# Side-chain swaps in a minibinder against a Drosophilinae ADF-H domain

The surface that the binder covers on its target, an ADF-H domain-containing protein from Drosophilinae, is a helical stretch bordered by a few loop residues. The binder is a helical miniprotein of 69 residues. All structures and binding effects described here are computed rather than measured, and may be mistaken.

Target sequence: MSVVSCSPKCFEIYEAIRKSKEYRYIIFRLVSDAVVDVETVGPRDNDYNQFLEDLTRNGPIECRYGVFDLEYTHVCLVTKQEIKREKLVLICWCPNEAKPKGKIQYLSYLRQFMDQLKGVQYYKTVREKLELSRDAIEGFFRGKHPKH

Starting binder: NFSSEEDARLYREIMRLFRRYEQAESPEEQQQLLLIIMLRIERIEDEGLREYLEERFEEYADAFLEAIQ

This is the structural model for those sequences.
């Protein structure tokens, strides 16, 4: 089994998101078998829609990985206070029209890649942009019964 | 000559891997075998043979990908 290799830039940018909140998201590309590199870095002011546009820019025929720092508010039912939360989400963009070779490659390395990104709390493979609405991801972190 | 011998060895390995894929019971094993198969096919130097094997691979990969949805 090949070990997933990430360029040093991948970890540098990821840590700048996780620790320093310097960027909002990062798009990764497999540049050869089992080798991941940075494709696009999203500034902190970019939103989730811009992330999805960057993630799918070369779709529908190419796969990508993306990590987004998702901010949302949760209202505590006990205190009635708004609590701001941040979650690092990993998306494997694996569009239906991509070649099977690319899909197998990205799916096969996904778990090893995610394991190297300390602090990722959610990951999902998506085939169409609508499968990963912001509401669906926020709902996952809130469970099936939103807490207000 | 060397590339022809390597293609012959790769072809036999790939066909054995396809048979193992057909016998595999777990999705994890199936996915790992498909990855190995595609990587072996990429090493085939003869374009016609490579394209033939890629078509075979795509049939298996499409079926697998639909099954795990």
């Amino acid at each position: 089994m090949s070990v997933v290799s990430c360029s040093p830039k991948c970890f540098e940018i990821y840590e700048a998101i996780r620790k320093s909140k310097e960027y909002r998201y990062i798009i990764f590309r497999l540049v050869s078998d089992a080798v991941v590199d940075v494709e696009t870095v999203g500034p902190r002011d970019n939103d989730y829609n811009q992330f999805l546009e960057d993630l799918t820019r070369n779709g529908p025929i190419e796969c990508r990985y993306g990590v987004f720092d998702l901010e949302y508010t949760h209202v505590c039912l006990v205190t009635k206070q708004e609590i701001k939360r941040e979650k690092l989400v990993l998306i494997c963009w694996c569009p239906n029209e991509a070649k099977p070779k690319g899909k197998i490659q990205y799916l096969s390395y996904l778990r090893q890649f995610m394991d190297q990104l300390k602090g990722v709390q959610y990951y999902k493979t998506v085939r169409e942009k609508l499968e990963l609405s912001r509401d669906a991801i926020e709902g996952f972190f809130r469970g099936k019964h939103p807490k207000h | 000559n060397f590339s022809s011998e390597e293609d012959a060895r790769l072809y036999r390995e790939i066909m054995r891997l396809f048979r193992r894929y057909e016998q595999a019971e777990s999705p994890e094993e199936q996915q790992q075998l498909l990855l190995i198969i595609m990587l072996r096919i990429e090493r085939i130097e003869d374009e016609g043979l490579r394209e033939y094997l890629e078509e075979r691979f795509e049939e298996y990969a499409d079926a697998f990908l639909e099954a795990i949805q």

The target's helical stretch runs from Pro100 to Tyr109, with Ser2, Asp33 and Arg127 in nearby loops. Binder residues Leu34 and Met38 of helix 2, and Phe64 and Leu65 of helix 3, initially surround target Ile104, while binder Glu42 forms a salt bridge with target Lys101. Each trial changes only the binder and is compared with the parent sequence, the best design up to that point.

## Trial 1: Leu35 to Val, Leu39 to Ala, Ala61 to Thr

Swapping Leu35 to Val, Leu39 to Ala and Ala61 to Thr gives a far poorer predicted binder, with no reliable placement on the target. In the parent sequence, Leu35 lies against target Ser108 and Tyr109, Leu39 meets target Asp33, and Ala61 grazes target Pro100 and Ile104. Shortening both helix 2 leucines may leave gaps, while threonine may crowd helix 3.

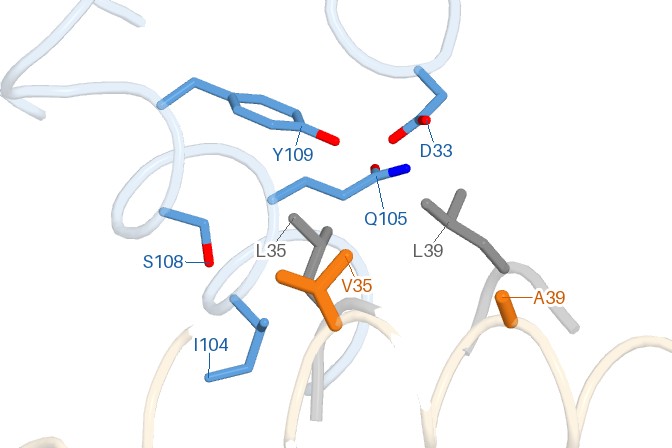
Leu35 to Val and Leu39 to Ala, with old side chains gray, new ones orange, and target residues including Asp33, Ser108 and Tyr109 blue. In every panel, a dashed line is a polar contact in that particular model; the discussion ignores those that don't recur across predictions.

## Trial 2: Met38 to Val

Changing Met38 to Val in helix 2 is expected to help. Methionine reaches target Lys101, Ile104 and Gln105, whereas valine meets only Lys101, and binder Glu42 now sits near the like-charged target Asp33. These contacts do not explain the gain, though a compact side chain may let its neighbours settle more easily. Val38 joins the parent sequence.

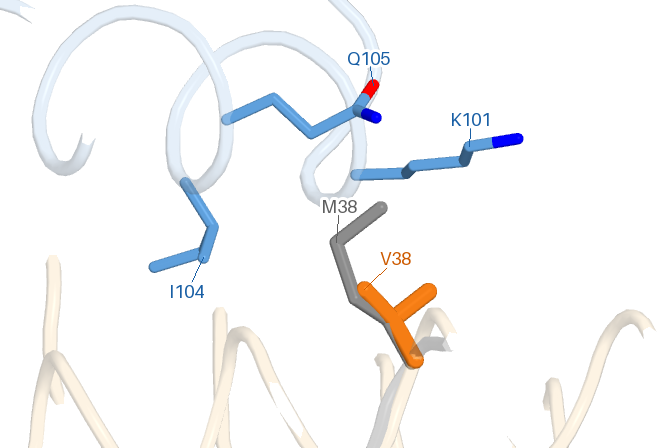
Met38 to Val beside target Lys101, Ile104 and Gln105.

## Trial 3: Gln32 to Tyr

The swap of Gln32 to Tyr leaves predicted binding about the same. This helix 2 glutamine only brushes target Met1, and tyrosine finds no lasting partner, suggesting a peripheral position. Gln32 stays.

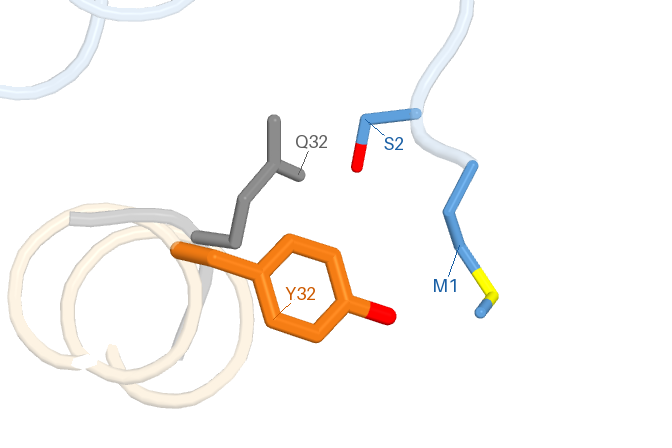
Gln32 to Tyr near target Met1 and Ser2.

## Trial 4: Ile36 to Ser, Phe57 to Trp, Gln69 to Tyr

Together, Ile36 to Ser, Phe57 to Trp and Gln69 to Tyr are expected to hurt. Trp57 in helix 3 retains target Pro100, Lys101 and Ile104, the terminal Tyr69 retains target Arg127, and Ser36 gains a faint touch on target Ser2. Binder Glu58, however, loses target Pro100, perhaps because its bulkier neighbour shifts the helix.

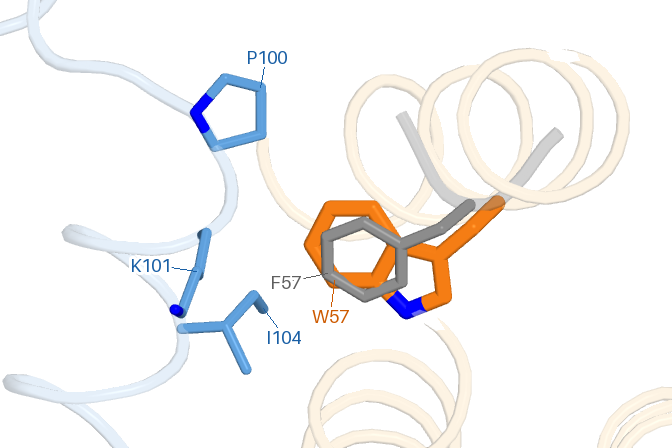
Phe57 to Trp with target Pro100, Lys101 and Ile104.

## Trial 5: Leu35 to Asp, Phe57 to Tyr, Asp62 to Asn

A much poorer predicted binder results from Leu35 to Asp, Phe57 to Tyr and Asp62 to Asn, and its bound arrangement is uncertain. Leu35 had nestled against target Gln105, Ser108 and Tyr109, where a carboxylate would probably be costly to bury. Tyr57 also adds a hydroxyl to an interface ring, whereas Asp62 had scarcely reached target Pro100.

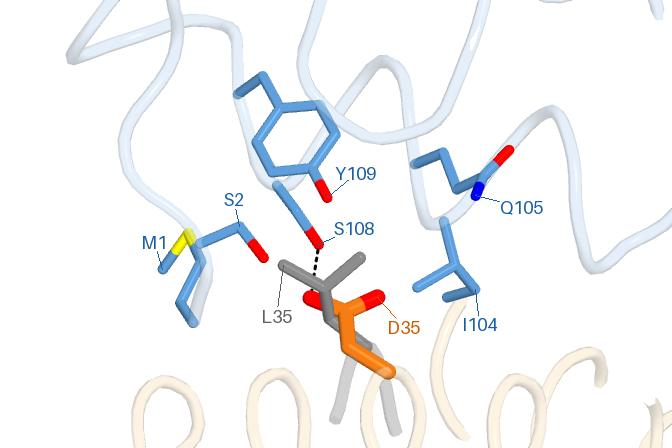
Leu35 to Asp among target residues including Gln105, Ser108 and Tyr109.

## Trial 6: Leu34 to Ala, Ile36 to Leu, Glu42 to Val

The helix 2 swaps Leu34 to Ala, Ile36 to Leu and Glu42 to Val are expected to hurt badly. No dependable complex emerges. Alanine shortens a side chain that covered target Ile104, and valine cannot keep the salt bridge to target Lys101. Either seems a likelier cause than the change at Ile36, which had no stable target contact.

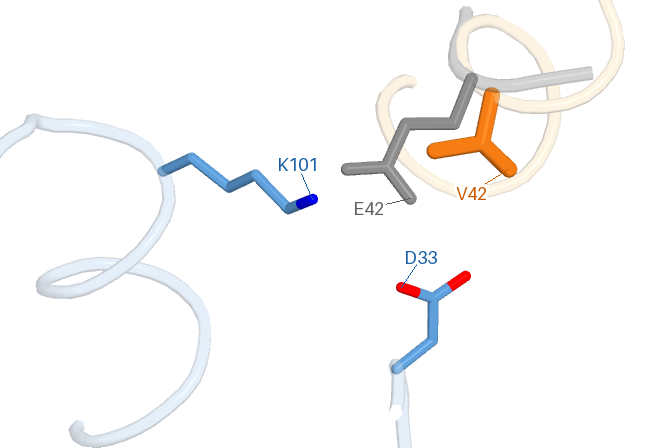
Glu42 to Val near target Asp33 and Lys101, with the variant overlaid on the earlier pose.

## Trial 7: Glu6 to Gln, Leu35 to Phe, Leu65 to Phe

With Glu6 to Gln, Leu35 to Phe and Leu65 to Phe, the design is a far poorer predicted binder. Position 6 in helix 1 stays off the interface. Phe35 adds target Ser2 and Ile104 to the leucine's partners, Phe65 trades target Pro100 for Leu107, and binder Ala61 settles against that proline. Broader contact need not mean better fit, and the rings may be too bulky here.

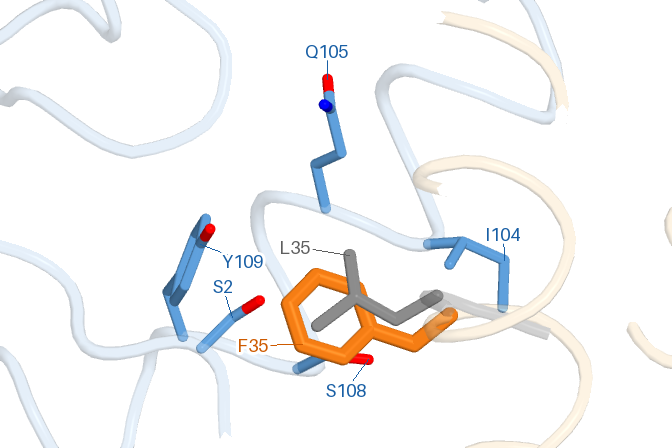
Leu35 to Phe with target Ser2, Ile104, Gln105, Ser108 and Tyr109.

## Trial 8: Leu34 to Pro, Glu58 to Asp, Gln69 to Ile

Combining Leu34 to Pro, Glu58 to Asp and Gln69 to Ile is expected to hurt greatly. Pro34 and Asp58 keep their partners, but Ile69 loses target Arg127. Binder Leu39 and Phe64 also leave target Asp33 and Ile104 respectively, as binder Ile68 moves onto target Ile104 and Leu107. Proline cannot donate a backbone hydrogen bond, so distortion of helix 2 may underlie this rearrangement.

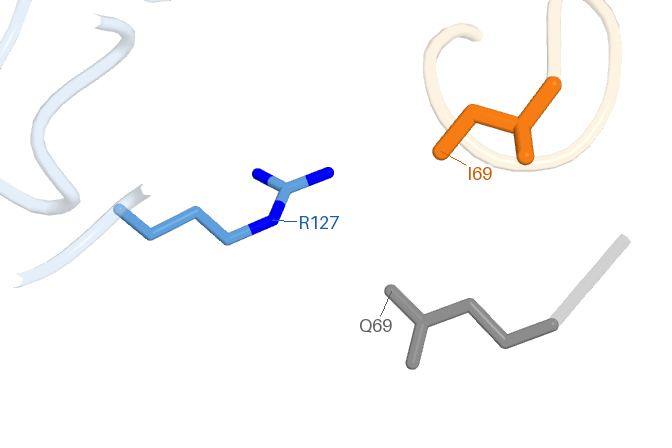
Gln69 to Ile beside target Arg127, with the old binder overlaid on the new pose.

## Trial 9: Gln31 to Tyr, Gln32 to Met, Leu65 to Ala

Swapping Gln31 to Tyr, Gln32 to Met and Leu65 to Ala makes a much poorer predicted binder that cannot be placed with confidence. Alanine probably cannot fill the space Leu65 occupied against target Pro100, Lys103 and Ile104. A ring replacing Gln31, next to target Ser108, could also interfere.

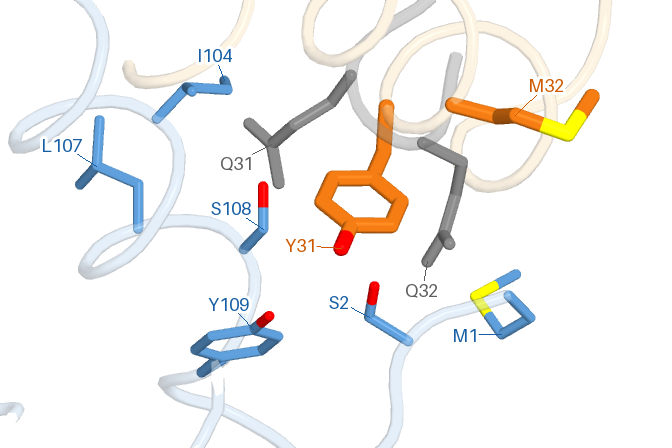
Gln31 to Tyr and Gln32 to Met near target residues including Met1, Leu107 and Ser108.

## Trial 10: Glu25 to Arg

Changing Glu25 to Arg is expected to make little difference. Neither side chain at this loop position engages the target, which may be why reversing the charge is tolerated. The parent sequence keeps Glu25.

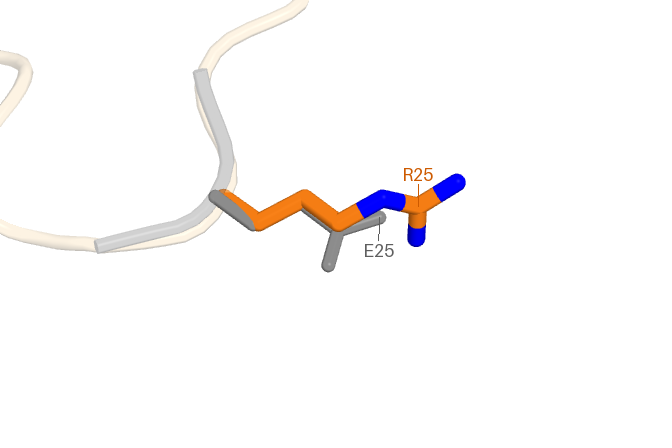
Glu25 to Arg, with no target residue close enough to draw.

## Trial 11: Leu65 to His

On its own, Leu65 to His is expected to hurt severely. Histidine still meets target Lys103 and Ile104 but loses Pro100, while binder Leu35 gains contact with target Ile104. This part of helix 3 appears to need an aliphatic side chain, which a flat, polar ring imitates poorly.

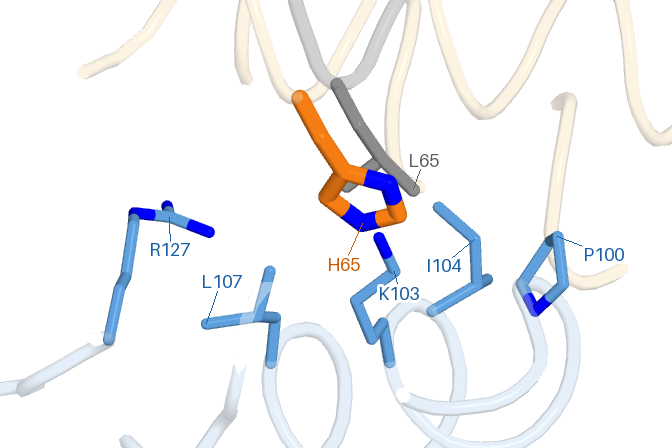
Leu65 to His amid target residues including Pro100, Lys103 and Ile104.

## Trial 12: Gln31 to Phe, Ile36 to Tyr, Asp62 to Ser

The variant carrying Gln31 to Phe, Ile36 to Tyr and Asp62 to Ser is a far poorer predicted binder. Position 31 in helix 2 moves from target Ser108 to Ile104 and Leu107, and binder Phe64 loses target Ile104. Contacts at positions 36 and 62 hardly change, so the new phenylalanine may be displacing Phe64.

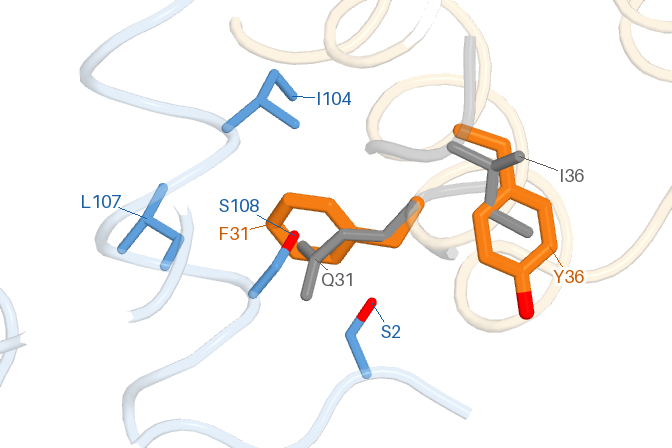
Gln31 to Phe and Ile36 to Tyr with target Ser2, Ile104, Leu107 and Ser108.

## Trial 13: Glu42 to Asn, Glu54 to Asp, Glu58 to Asp

Together, Glu42 to Asn, Glu54 to Asp and Glu58 to Asp give a better predicted binder. Glu42 had paired with target Lys101 while lying near the negative target Asp33; neutral Asn42 hydrogen bonds to both. In helix 3, Asp54 takes over the salt bridge, where Glu54 had no steady partner, and Asp58 stays against target Pro100. Binder Gln31 also gains a hydrogen bond to target Ser108.

The gain plausibly comes from relieving repulsion while keeping the lysine paired, although no single swap can be credited. All three enter the parent sequence alongside Val38.

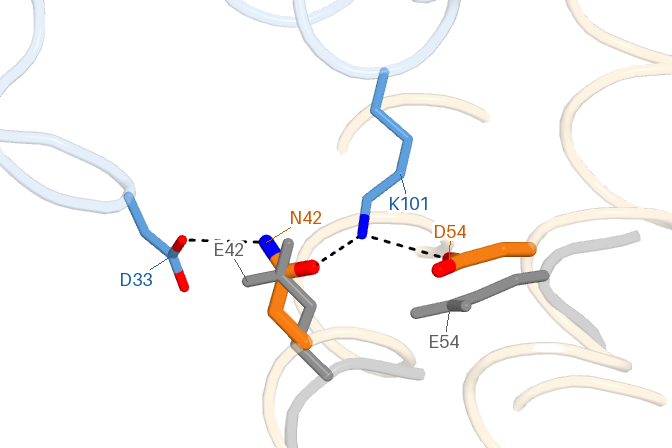
Glu42 to Asn and Glu54 to Asp beside target Asp33 and Lys101.

## Trial 14: Leu34 to Tyr, Asn42 to Phe, Phe57 to Asn

Changing Leu34 to Tyr, Asn42 to Phe and Phe57 to Asn is expected to hurt greatly, and the complex is no longer well defined. Phe42 cannot reproduce the hydrogen bonds to target Asp33 and Lys101. Around target Ile104, Tyr34 adds bulk and Asn57 removes a nonpolar ring, so all three could contribute.

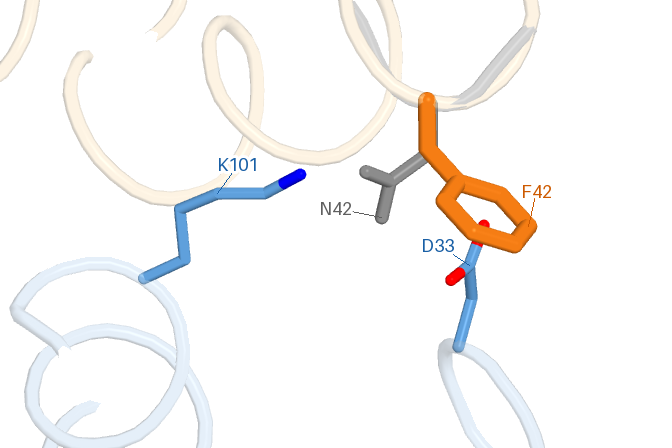
Asn42 to Phe near target Asp33 and Lys101, with the variant overlaid on the earlier pose.

## Trial 15: Leu34 to Glu, Phe57 to Tyr, Phe64 to Ser

The swaps Leu34 to Glu, Phe57 to Tyr and Phe64 to Ser yield a much poorer predicted binder with no trustworthy binding geometry. All three original residues touch target Ile104, and making them more polar probably undoes its hydrophobic enclosure.

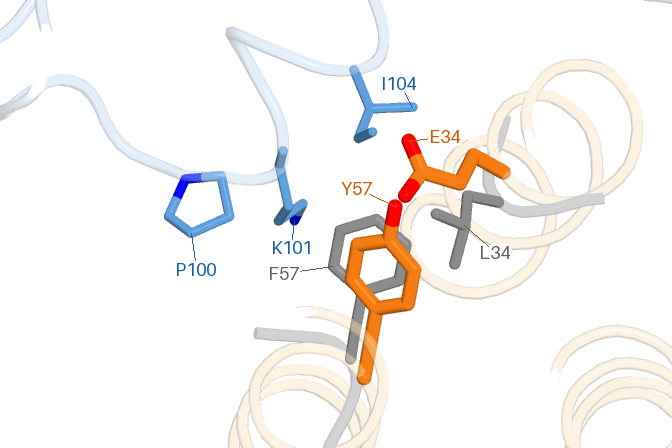
Phe57 to Tyr and Leu34 to Glu near target Pro100, Lys101 and Ile104, with the variant overlaid on the earlier pose.

## Trial 16: Leu34 to Ile, Val38 to Glu, Leu39 to Val

In helix 2, Leu34 to Ile, Val38 to Glu and Leu39 to Val are expected to hurt badly. The original residues meet target Ile104, Lys101 and Asp33 respectively, but the variant's position is unresolved. Although glutamate might pair with the lysine, burying its charge could cost more, and the new β-branched residues may fit less well than leucines.

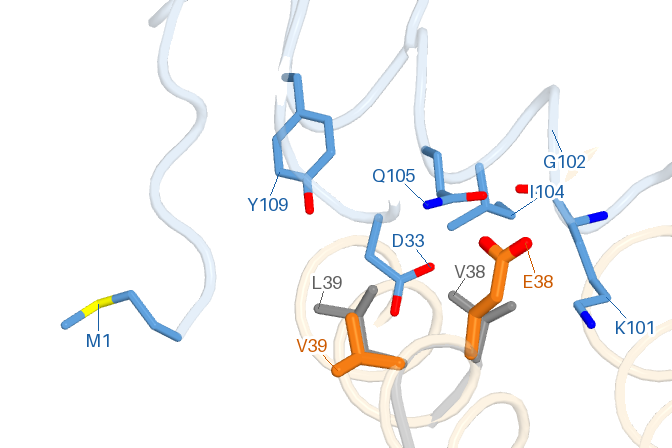
Val38 to Glu and Leu39 to Val near target residues including Asp33, Lys101 and Gln105, with the variant overlaid on the earlier pose.

## Trial 17: Phe64 to Leu

Swapping Phe64 to Leu gives a poorer predicted binder. The ring reaches from helix 3 to target Ile104, whereas leucine makes no lasting contact. Hydrophobicity apparently needs sufficient reach here.

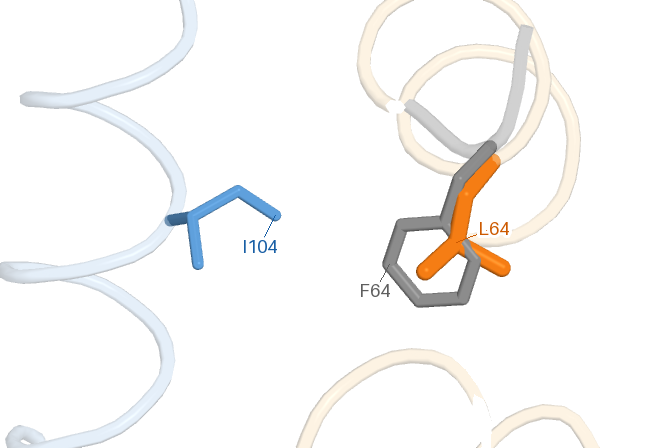
Phe64 to Leu beside target Ile104.

## Trial 18: Asp62 to Asn

The swap of Asp62 to Asn is expected to be about neutral. Asparagine in helix 3 rests against target Pro100, which aspartate only skims, but the closer contact brings no evident advantage. Asp62 stays.

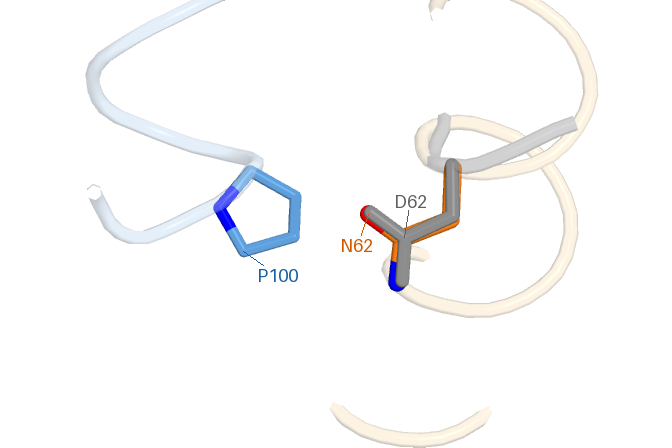
Asp62 to Asn beside target Pro100.

## The resulting design

The best design comes from trial 13 and is a far better predicted binder than the start, with a confidently modelled interface. It carries Met38 to Val, Glu42 to Asn, Glu54 to Asp and Glu58 to Asp.

Final binder: NFSSEEDARLYREIMRLFRRYEQAESPEEQQQLLLIIVLRINRIEDEGLREYLDERFDEYADAFLEAIQ

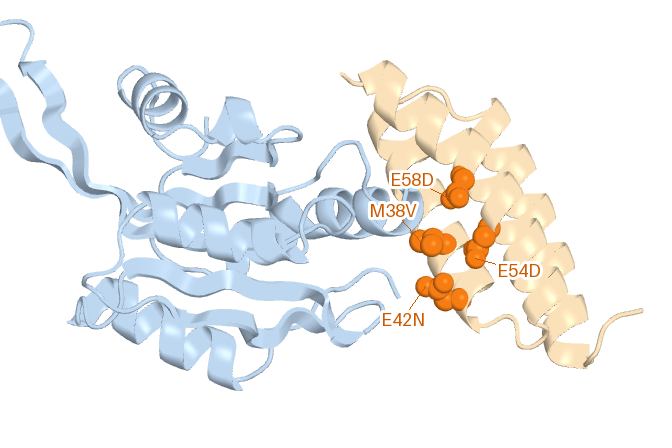
The final complex, with the target pale blue, the binder pale orange and side chains that differ from the start as orange spheres.

The predictions favor a fitted nonpolar enclosure for target Ile104, built from binder Leu34, Phe57, Ala61, Phe64 and Leu65, with binder Leu35 against target Ser108 and Tyr109. Single swaps support leucine at 65, phenylalanine at 64 and compact valine at 38; evidence for the other positions comes from combined swaps.

Around this core, they favor a neutral hydrogen-bonding residue at 42 between target Asp33 and Lys101, aspartate at 54 to pair with that lysine, and glutamines at 31 and 69 facing target Ser108 and Arg127. Binder positions 25, 32 and 62 tolerate the single swaps tried. The changes to avoid are added charge or polarity in the core, shortened leucines or larger rings at the interface, and probably proline within helix 2.